# A nanobody against an SCP2 domain-containing protein

The binder covers a patch of helix, strand and loop on an SCP2 domain-containing protein from an Acidimicrobiaceae bacterium. All structures and changes in binding described here come from computation, not experiment.

Target sequence: MHSYRWYPPFLAGPGYRGWVSIYPFLSPSWIEQARAIHDEYKDRVDQPAESLRMNVTVTGAPFTDDLVLGHIDTTNGSVVPDDGHIDGPDVSVTLPYGLARQLLVEPLPENVMIAFMTGEIEVQGDITLMMSLQDLEASPEQQALAEEVVARLMAITE

Starting nanobody: QVQLVESGGGLVQTGGSLRLSCAASGRISSSYLIGWFRQAPGKEREFVSSIIWGSGRTFYANSVKGRFTISRDNAKNTVYLQMNSLKAEDTAVYYCAANDLRYPTSSRDYSSFYWGQGTQVTVSS

Residues are numbered sequentially along each chain, without an antibody numbering scheme. Every change is to the nanobody, and each variant is built on and compared with the reference, the best design so far.

## 1. Positions 57, 101 and 104

What does Arg57His + Leu101Tyr + Pro104Tyr do? In CDR2, Arg57 rests on target Pro109 and forms a salt bridge with Asp135. In CDR3, Leu101 lies against target Ile127 and Thr128, sharing a backbone hydrogen bond with Ile127, while Pro104 grazes Gln124 and Gly125.

This variant is predicted to bind much more weakly and cannot be placed reliably on the target. The tyrosines may crowd the interface, though the changes cannot be judged separately.

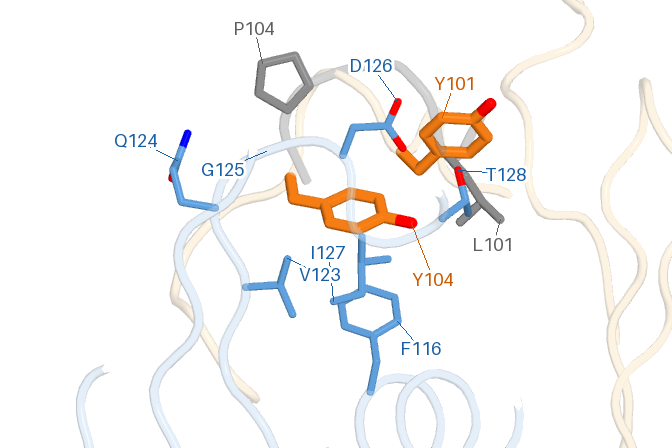
Leu101Tyr and Pro104Tyr near target Phe116 and Val123 to Thr128, with old side chains gray, new ones orange and target residues blue. These views use one predicted model apiece and draw its polar contacts as dashes; the discussion ignores those that don't recur across predictions.

## 2. Positions 33, 105 and 110

How does Leu33Tyr + Thr105Val + Tyr110Phe fare? Leu33 in CDR1 contacts target Met117. In CDR3, Thr105 skims target Phe116, Val123 and Ile127, and Tyr110 hydrogen-bonds to the Met117 backbone.

Predicted binding is far worse, with no dependable model of the complex. Extra bulk at 33 and the missing hydroxyl at 110 are both possible causes.

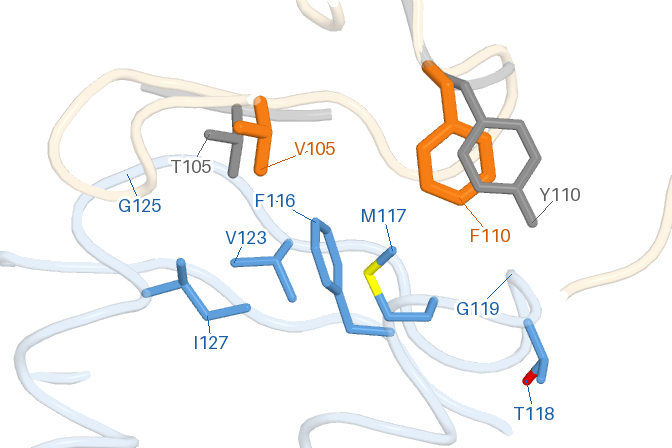
Thr105Val and Tyr110Phe near target Phe116, Met117 and Val123.

## 3. Positions 50, 57 and 59

What follows from Ser50Val + Arg57Tyr + Phe59Met, all in CDR2? Ser50 brushes target Met117, Arg57 meets Pro109 and Asp135, and Phe59 leans on Glu110 and Met113.

The nanobody is predicted to bind worse, and its placement is uncertain. Tyrosine cannot replace arginine's salt bridge, which may contribute.

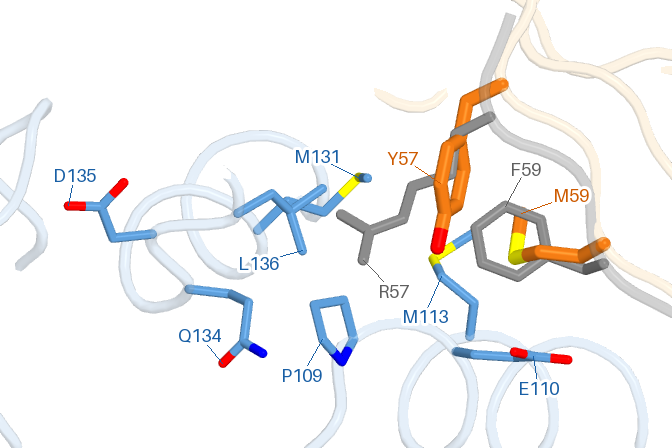
Phe59Met and Arg57Tyr near target Pro109, Glu110, Met113 and Asp135.

## 4. Positions 105, 110 and 113

What is the effect of Thr105Val + Tyr110Arg + Phe113Tyr in CDR3? Thr105 lightly contacts target Phe116, Val123 and Ile127, Tyr110 bonds to the Met117 backbone, and binder Phe113 sits against Phe116 and Met117.

Predicted binding is about the same, so the reference stays. Arg110 keeps the hydrogen bond, while Val105 and Tyr113 make only glancing contact. A new salt bridge from binder Arg57 to target Glu110 may offset the lost packing.

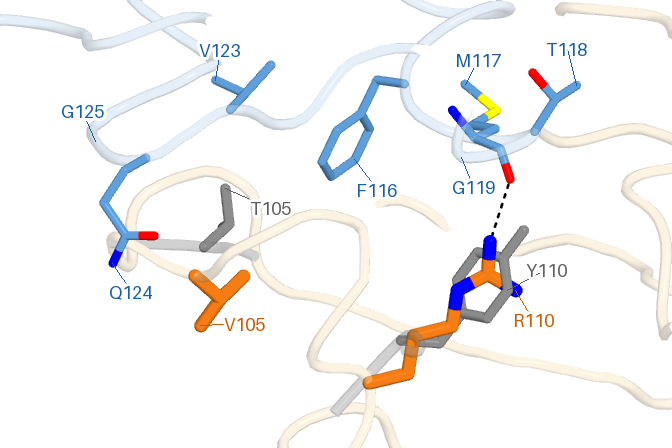
Thr105Val and Tyr110Arg near target Phe116, Met117 and Val123.

## 5. Positions 103, 105 and 113

How does the CDR3 variant Tyr103Arg + Thr105Phe + Phe113Ile compare? Tyr103 grazes target Gly125, Thr105 skims Phe116, Val123 and Ile127, and Phe113 rests on Phe116 and Met117.

It is predicted to bind more weakly, without a trustworthy bound arrangement. Adding a ring at 105 or removing one at 113 could disturb the fit around target Phe116.

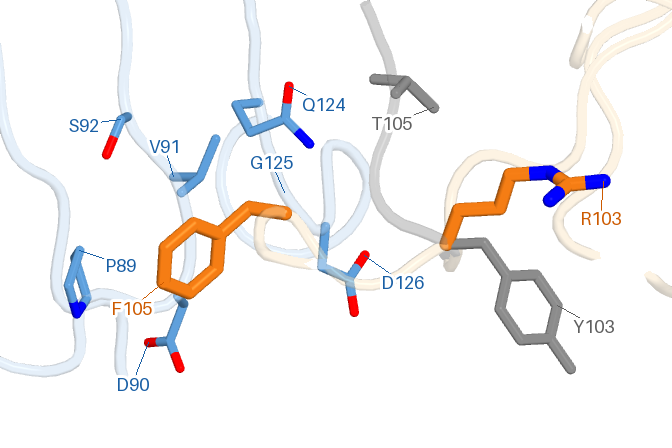
Thr105Phe and Tyr103Arg, laid onto the reference's pose, near target Pro89 to Ser92 and Gln124 to Asp126.

## 6. Position 101

What does Leu101Gln do alone? Leu101 lies against target Ile127 and Thr128 and pairs with the Ile127 backbone.

The variant is predicted to bind far more weakly, and no reliable complex emerges. Glutamine's polar amide probably suits this greasy spot poorly, since burying it costs hydrogen bonds to water.

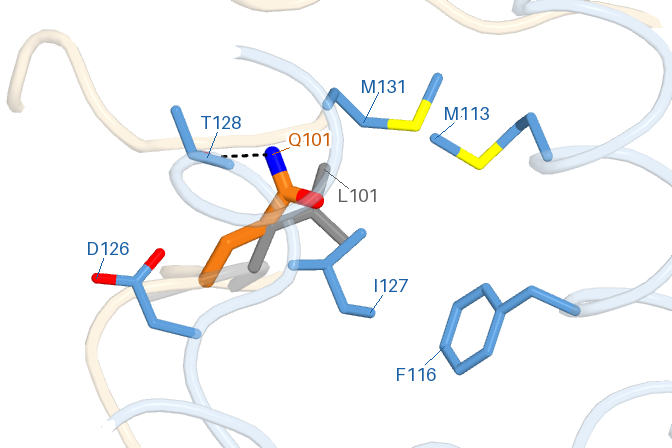
Leu101Gln near target Met113, Ile127 and Thr128.

## 7. Positions 104, 107 and 110

What happens with Pro104Val + Ser107Thr + Tyr110Pro in CDR3? Pro104 brushes target Gln124 and Gly125, Ser107 contacts Phe116 and bonds to the Ile121 backbone, and Tyr110 bonds to the Met117 backbone.

Binding is predicted to be essentially unchanged, and the reference stands. Val104 settles against target Phe116, Val123 and Ile127 and forms a backbone hydrogen bond with Gly125. Thr107 now bonds to the Phe116 backbone, but Pro110 has no lasting contact, so gains and losses may cancel.

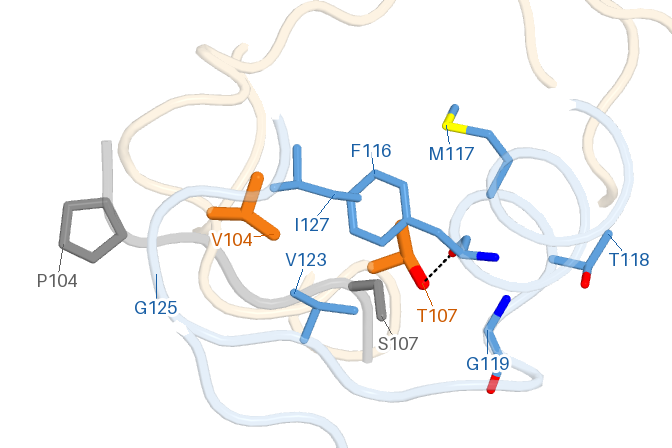
Ser107Thr and Pro104Val near target Phe116, Val123, Gly125 and Ile127.

## 8. Position 101

How does Leu101Val fare? The leucine reaches both Ile127 and Thr128 on the target and shares a backbone hydrogen bond with Ile127.

Weaker binding is predicted. Valine still touches Ile127 but loses Thr128 and the hydrogen bond. Taken with the glutamine result, this suggests the site needs leucine's reach and shape as well as its hydrophobicity.

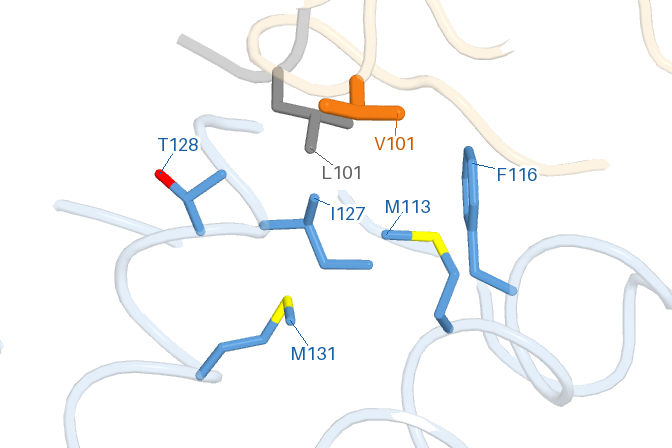
Leu101Val near target Ile127, Thr128 and Met131.

## 9. Position 105

What does Thr105Val do by itself? Thr105 makes only light contact with target Phe116, Val123 and Ile127.

This variant is predicted to bind worse. Val105 presses on Phe116, but binder Arg102 loses contact with target Asp126. Swapping a hydroxyl for a methyl may shift the loop, a cost that the other changes in variant 4 perhaps masked.

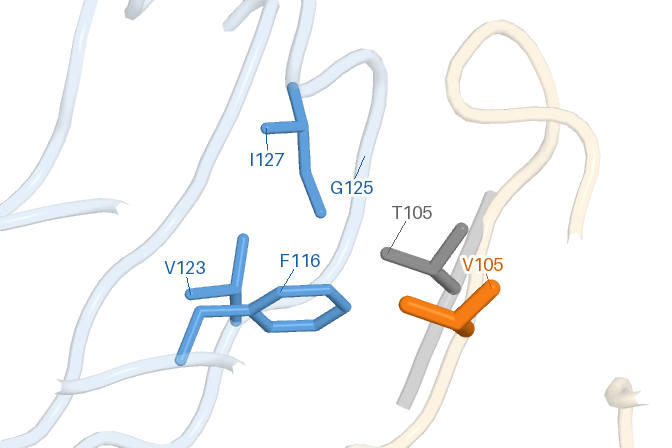
Thr105Val near target Phe116, Val123 and Ile127.

## 10. Position 33

What is the effect of Leu33Ala? This CDR1 leucine sits against target Met117.

The nanobody is predicted to bind more tightly, and this variant becomes the reference. Ala33 only grazes Met117, but binder Ile52 gains contact with target Met113, and Phe59 with Met131. A smaller side chain probably lets CDR2 settle closer to the target.

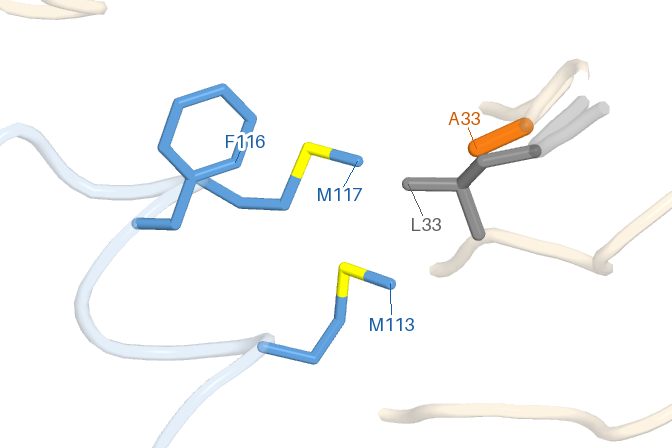
Leu33Ala near target Met113, Phe116 and Met117.

## 11. Position 104

What follows from Pro104Ala? In the current reference, this CDR3 proline rests on target Phe116, Val123 and Gly125.

Predicted binding is better, and Ala104 is carried forward with Ala33. It contacts target Phe116 and Ile127 and forms a backbone hydrogen bond with Gly125, while binder Ser106 gains one with Val123. Unlike proline, alanine has a backbone NH to donate, which likely helps CDR3 pair with this stretch. Val104 made the same Gly125 bond in variant 7.

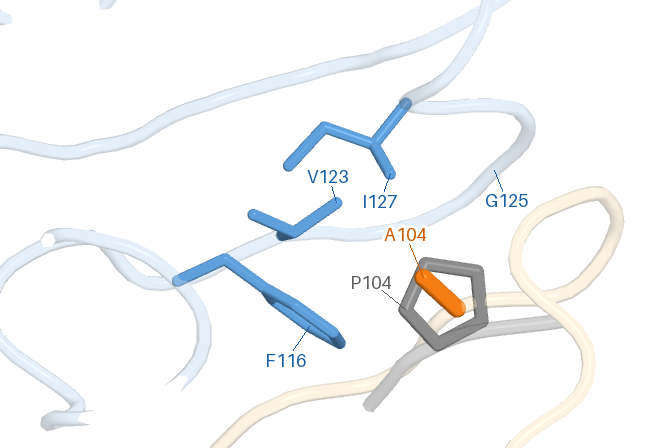
Pro104Ala near target Phe116, Val123, Gly125 and Ile127.

## 12. Position 108

How does Arg108Asn compare? In the current reference, this CDR3 arginine merely brushes target Gly119.

The prediction shows no real difference in binding, so Arg108 stays. Asn108 touches and hydrogen-bonds to target Glu122, but that bond may gain little over bonds to water.

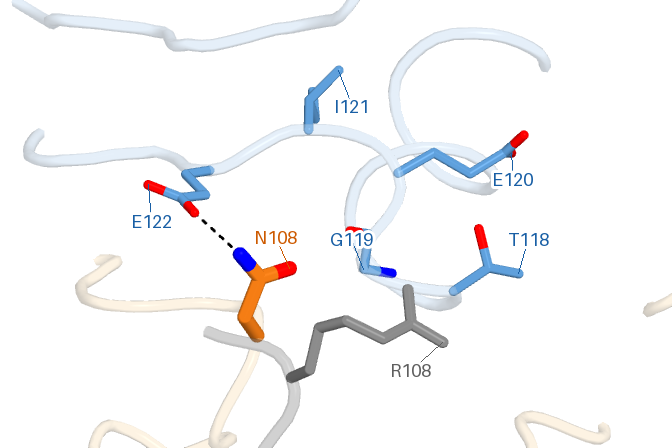
Arg108Asn near target Gly119 and Glu122.

## 13. Position 33

What does Ala33Leu do now that Ala104 is present? Ala33 has only faint contact with target Met117.

The variant is predicted to bind more weakly. Leucine regains Met117, but framework Phe47 loses target Ile114, and Ile52 shifts from target Met113 to Met131. Bulk at 33 appears to hold neighboring residues away from the helix.

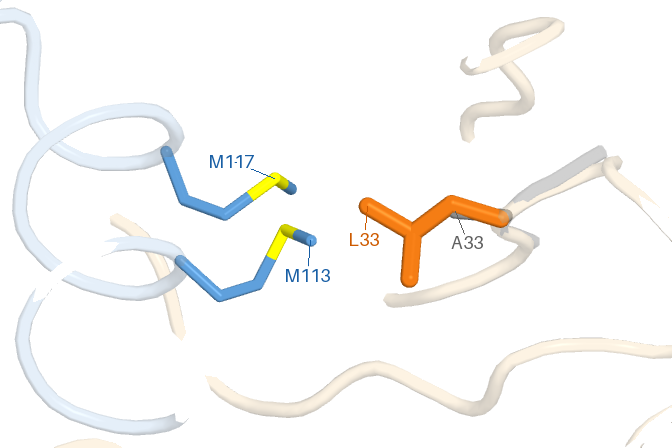
Ala33Leu near target Met113 and Met117.

## 14. Positions 33, 57 and 103

What happens with Ala33Leu + Arg57Ser + Tyr103Arg? Ala33 skims target Met117, Arg57 contacts Pro109 and now forms its salt bridge with Glu110, and Tyr103 grazes Gly125.

It is predicted to bind worse. Leu33 meets target Met113 and Met117, Ser57 makes no stable contact, and Arg103 still only grazes Gly125. Binder Ile52 loses target Met113, and Leu101 loses Thr128. Since Ala33Leu is unfavorable alone, the other changes need not be responsible.

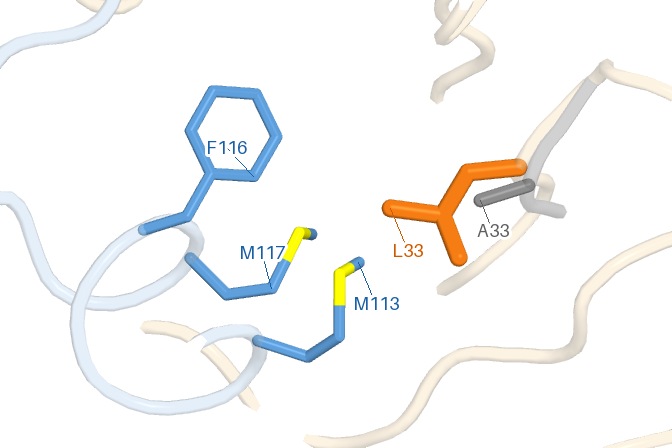
Ala33Leu near target Met113, Phe116 and Met117.

## 15. Positions 59, 99 and 106

How does Phe59Leu + Asn99Asp + Ser106Asn fare? Phe59 lies against target Glu110, Met113 and Met131. In CDR3, Asn99 brushes target Phe116, and Ser106 bonds to the backbones of Ile121 and Val123.

Predicted binding is weaker. Leu59 trades Met131 for Ile114, and Asn106 keeps only the Val123 bond. Binder Ile52 loses target Met113, and Arg57 loses Pro109. Asp99 puts a charge beside nonpolar Phe116, which may add to the cost.

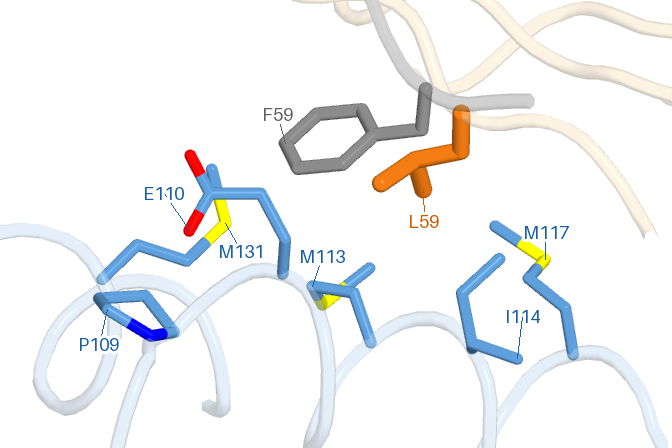
Phe59Leu near target Glu110, Met113, Ile114 and Met131.

## 16. Positions 31, 59 and 106

What is the effect of Ser31Asn + Phe59Val + Ser106Asn? Ser31 in CDR1 has no persistent target contact, Phe59 meets Glu110, Met113 and Met131, and Ser106 bonds to the Ile121 and Val123 backbones.

This variant is predicted to bind better and becomes the reference. Asn31 grazes target Thr128, and Val59 keeps Glu110 and Met113. Asn106 rests on Phe116 and hydrogen-bonds to the backbones of Phe116, Ile121 and Val123. Binder Thr105 gains a bond to the Val123 backbone, and Tyr110 to those of Phe116 and Gly119, although Arg102 loses a salt bridge with Asp126.

The richer hydrogen bonding plausibly explains the gain. Yet Asn106 also appears in variant 15, so no single change can take the credit.

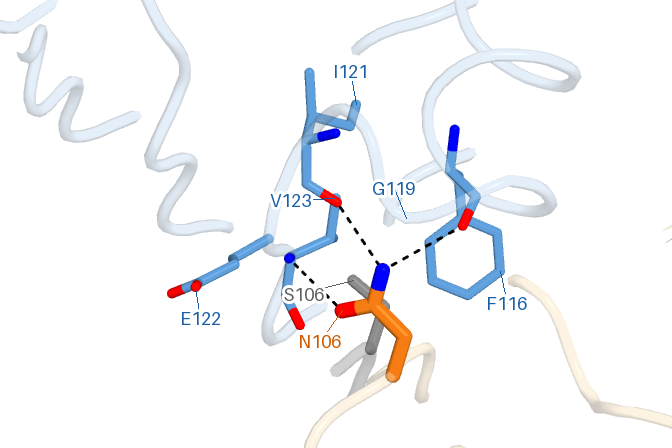
Ser106Asn near target Phe116, Ile121 and Val123.

## What the predictions favor

The best design carries Ser31Asn + Leu33Ala + Phe59Val + Pro104Ala + Ser106Asn. It is predicted to bind much more tightly than the starting nanobody, with a confidently modelled interface.

Its sequence: QVQLVESGGGLVQTGGSLRLSCAASGRISSNYAIGWFRQAPGKEREFVSSIIWGSGRTVYANSVKGRFTISRDNAKNTVYLQMNSLKAEDTAVYYCAANDLRYATNSRDYSSFYWGQGTQVTVSS

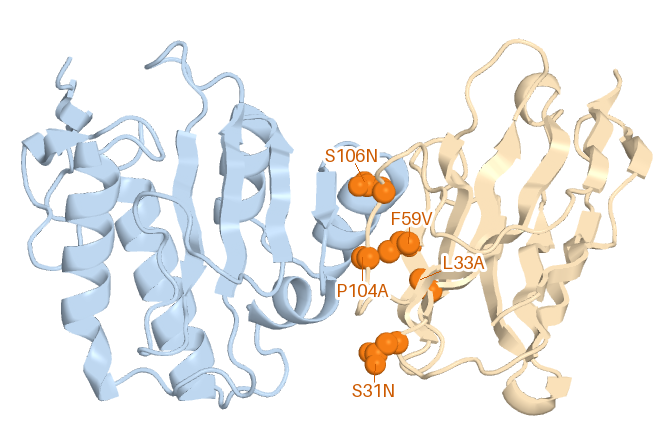
The whole final complex, with the target pale blue, the binder pale orange and side chains that differ from the start as orange spheres.

The predictions favor nonpolar cover for the target's helix from Met113 to Met117, supplied by binder Phe47, Ile52, Val59 and Phe113, with a small alanine at 33 apparently leaving room for a close fit. Binder Arg57 contacts target Pro109, and Arg102 meets Asp126. Leucine is preferred at 101, against target Ile127 and Thr128.

The target also offers backbone hydrogen-bond partners between Phe116 and Ile127. Alanine at 104 frees the binder's backbone to pair there, and polar Thr105, Asn106 and Tyr110 extend the network, though their separate contributions are less certain.

The predictions argue against bulk at 33, glutamine or valine at 101, proline at 104, and valine alone at 105. They also caution against judging a change only by its own contacts, because its neighbors can gain or lose more than it does.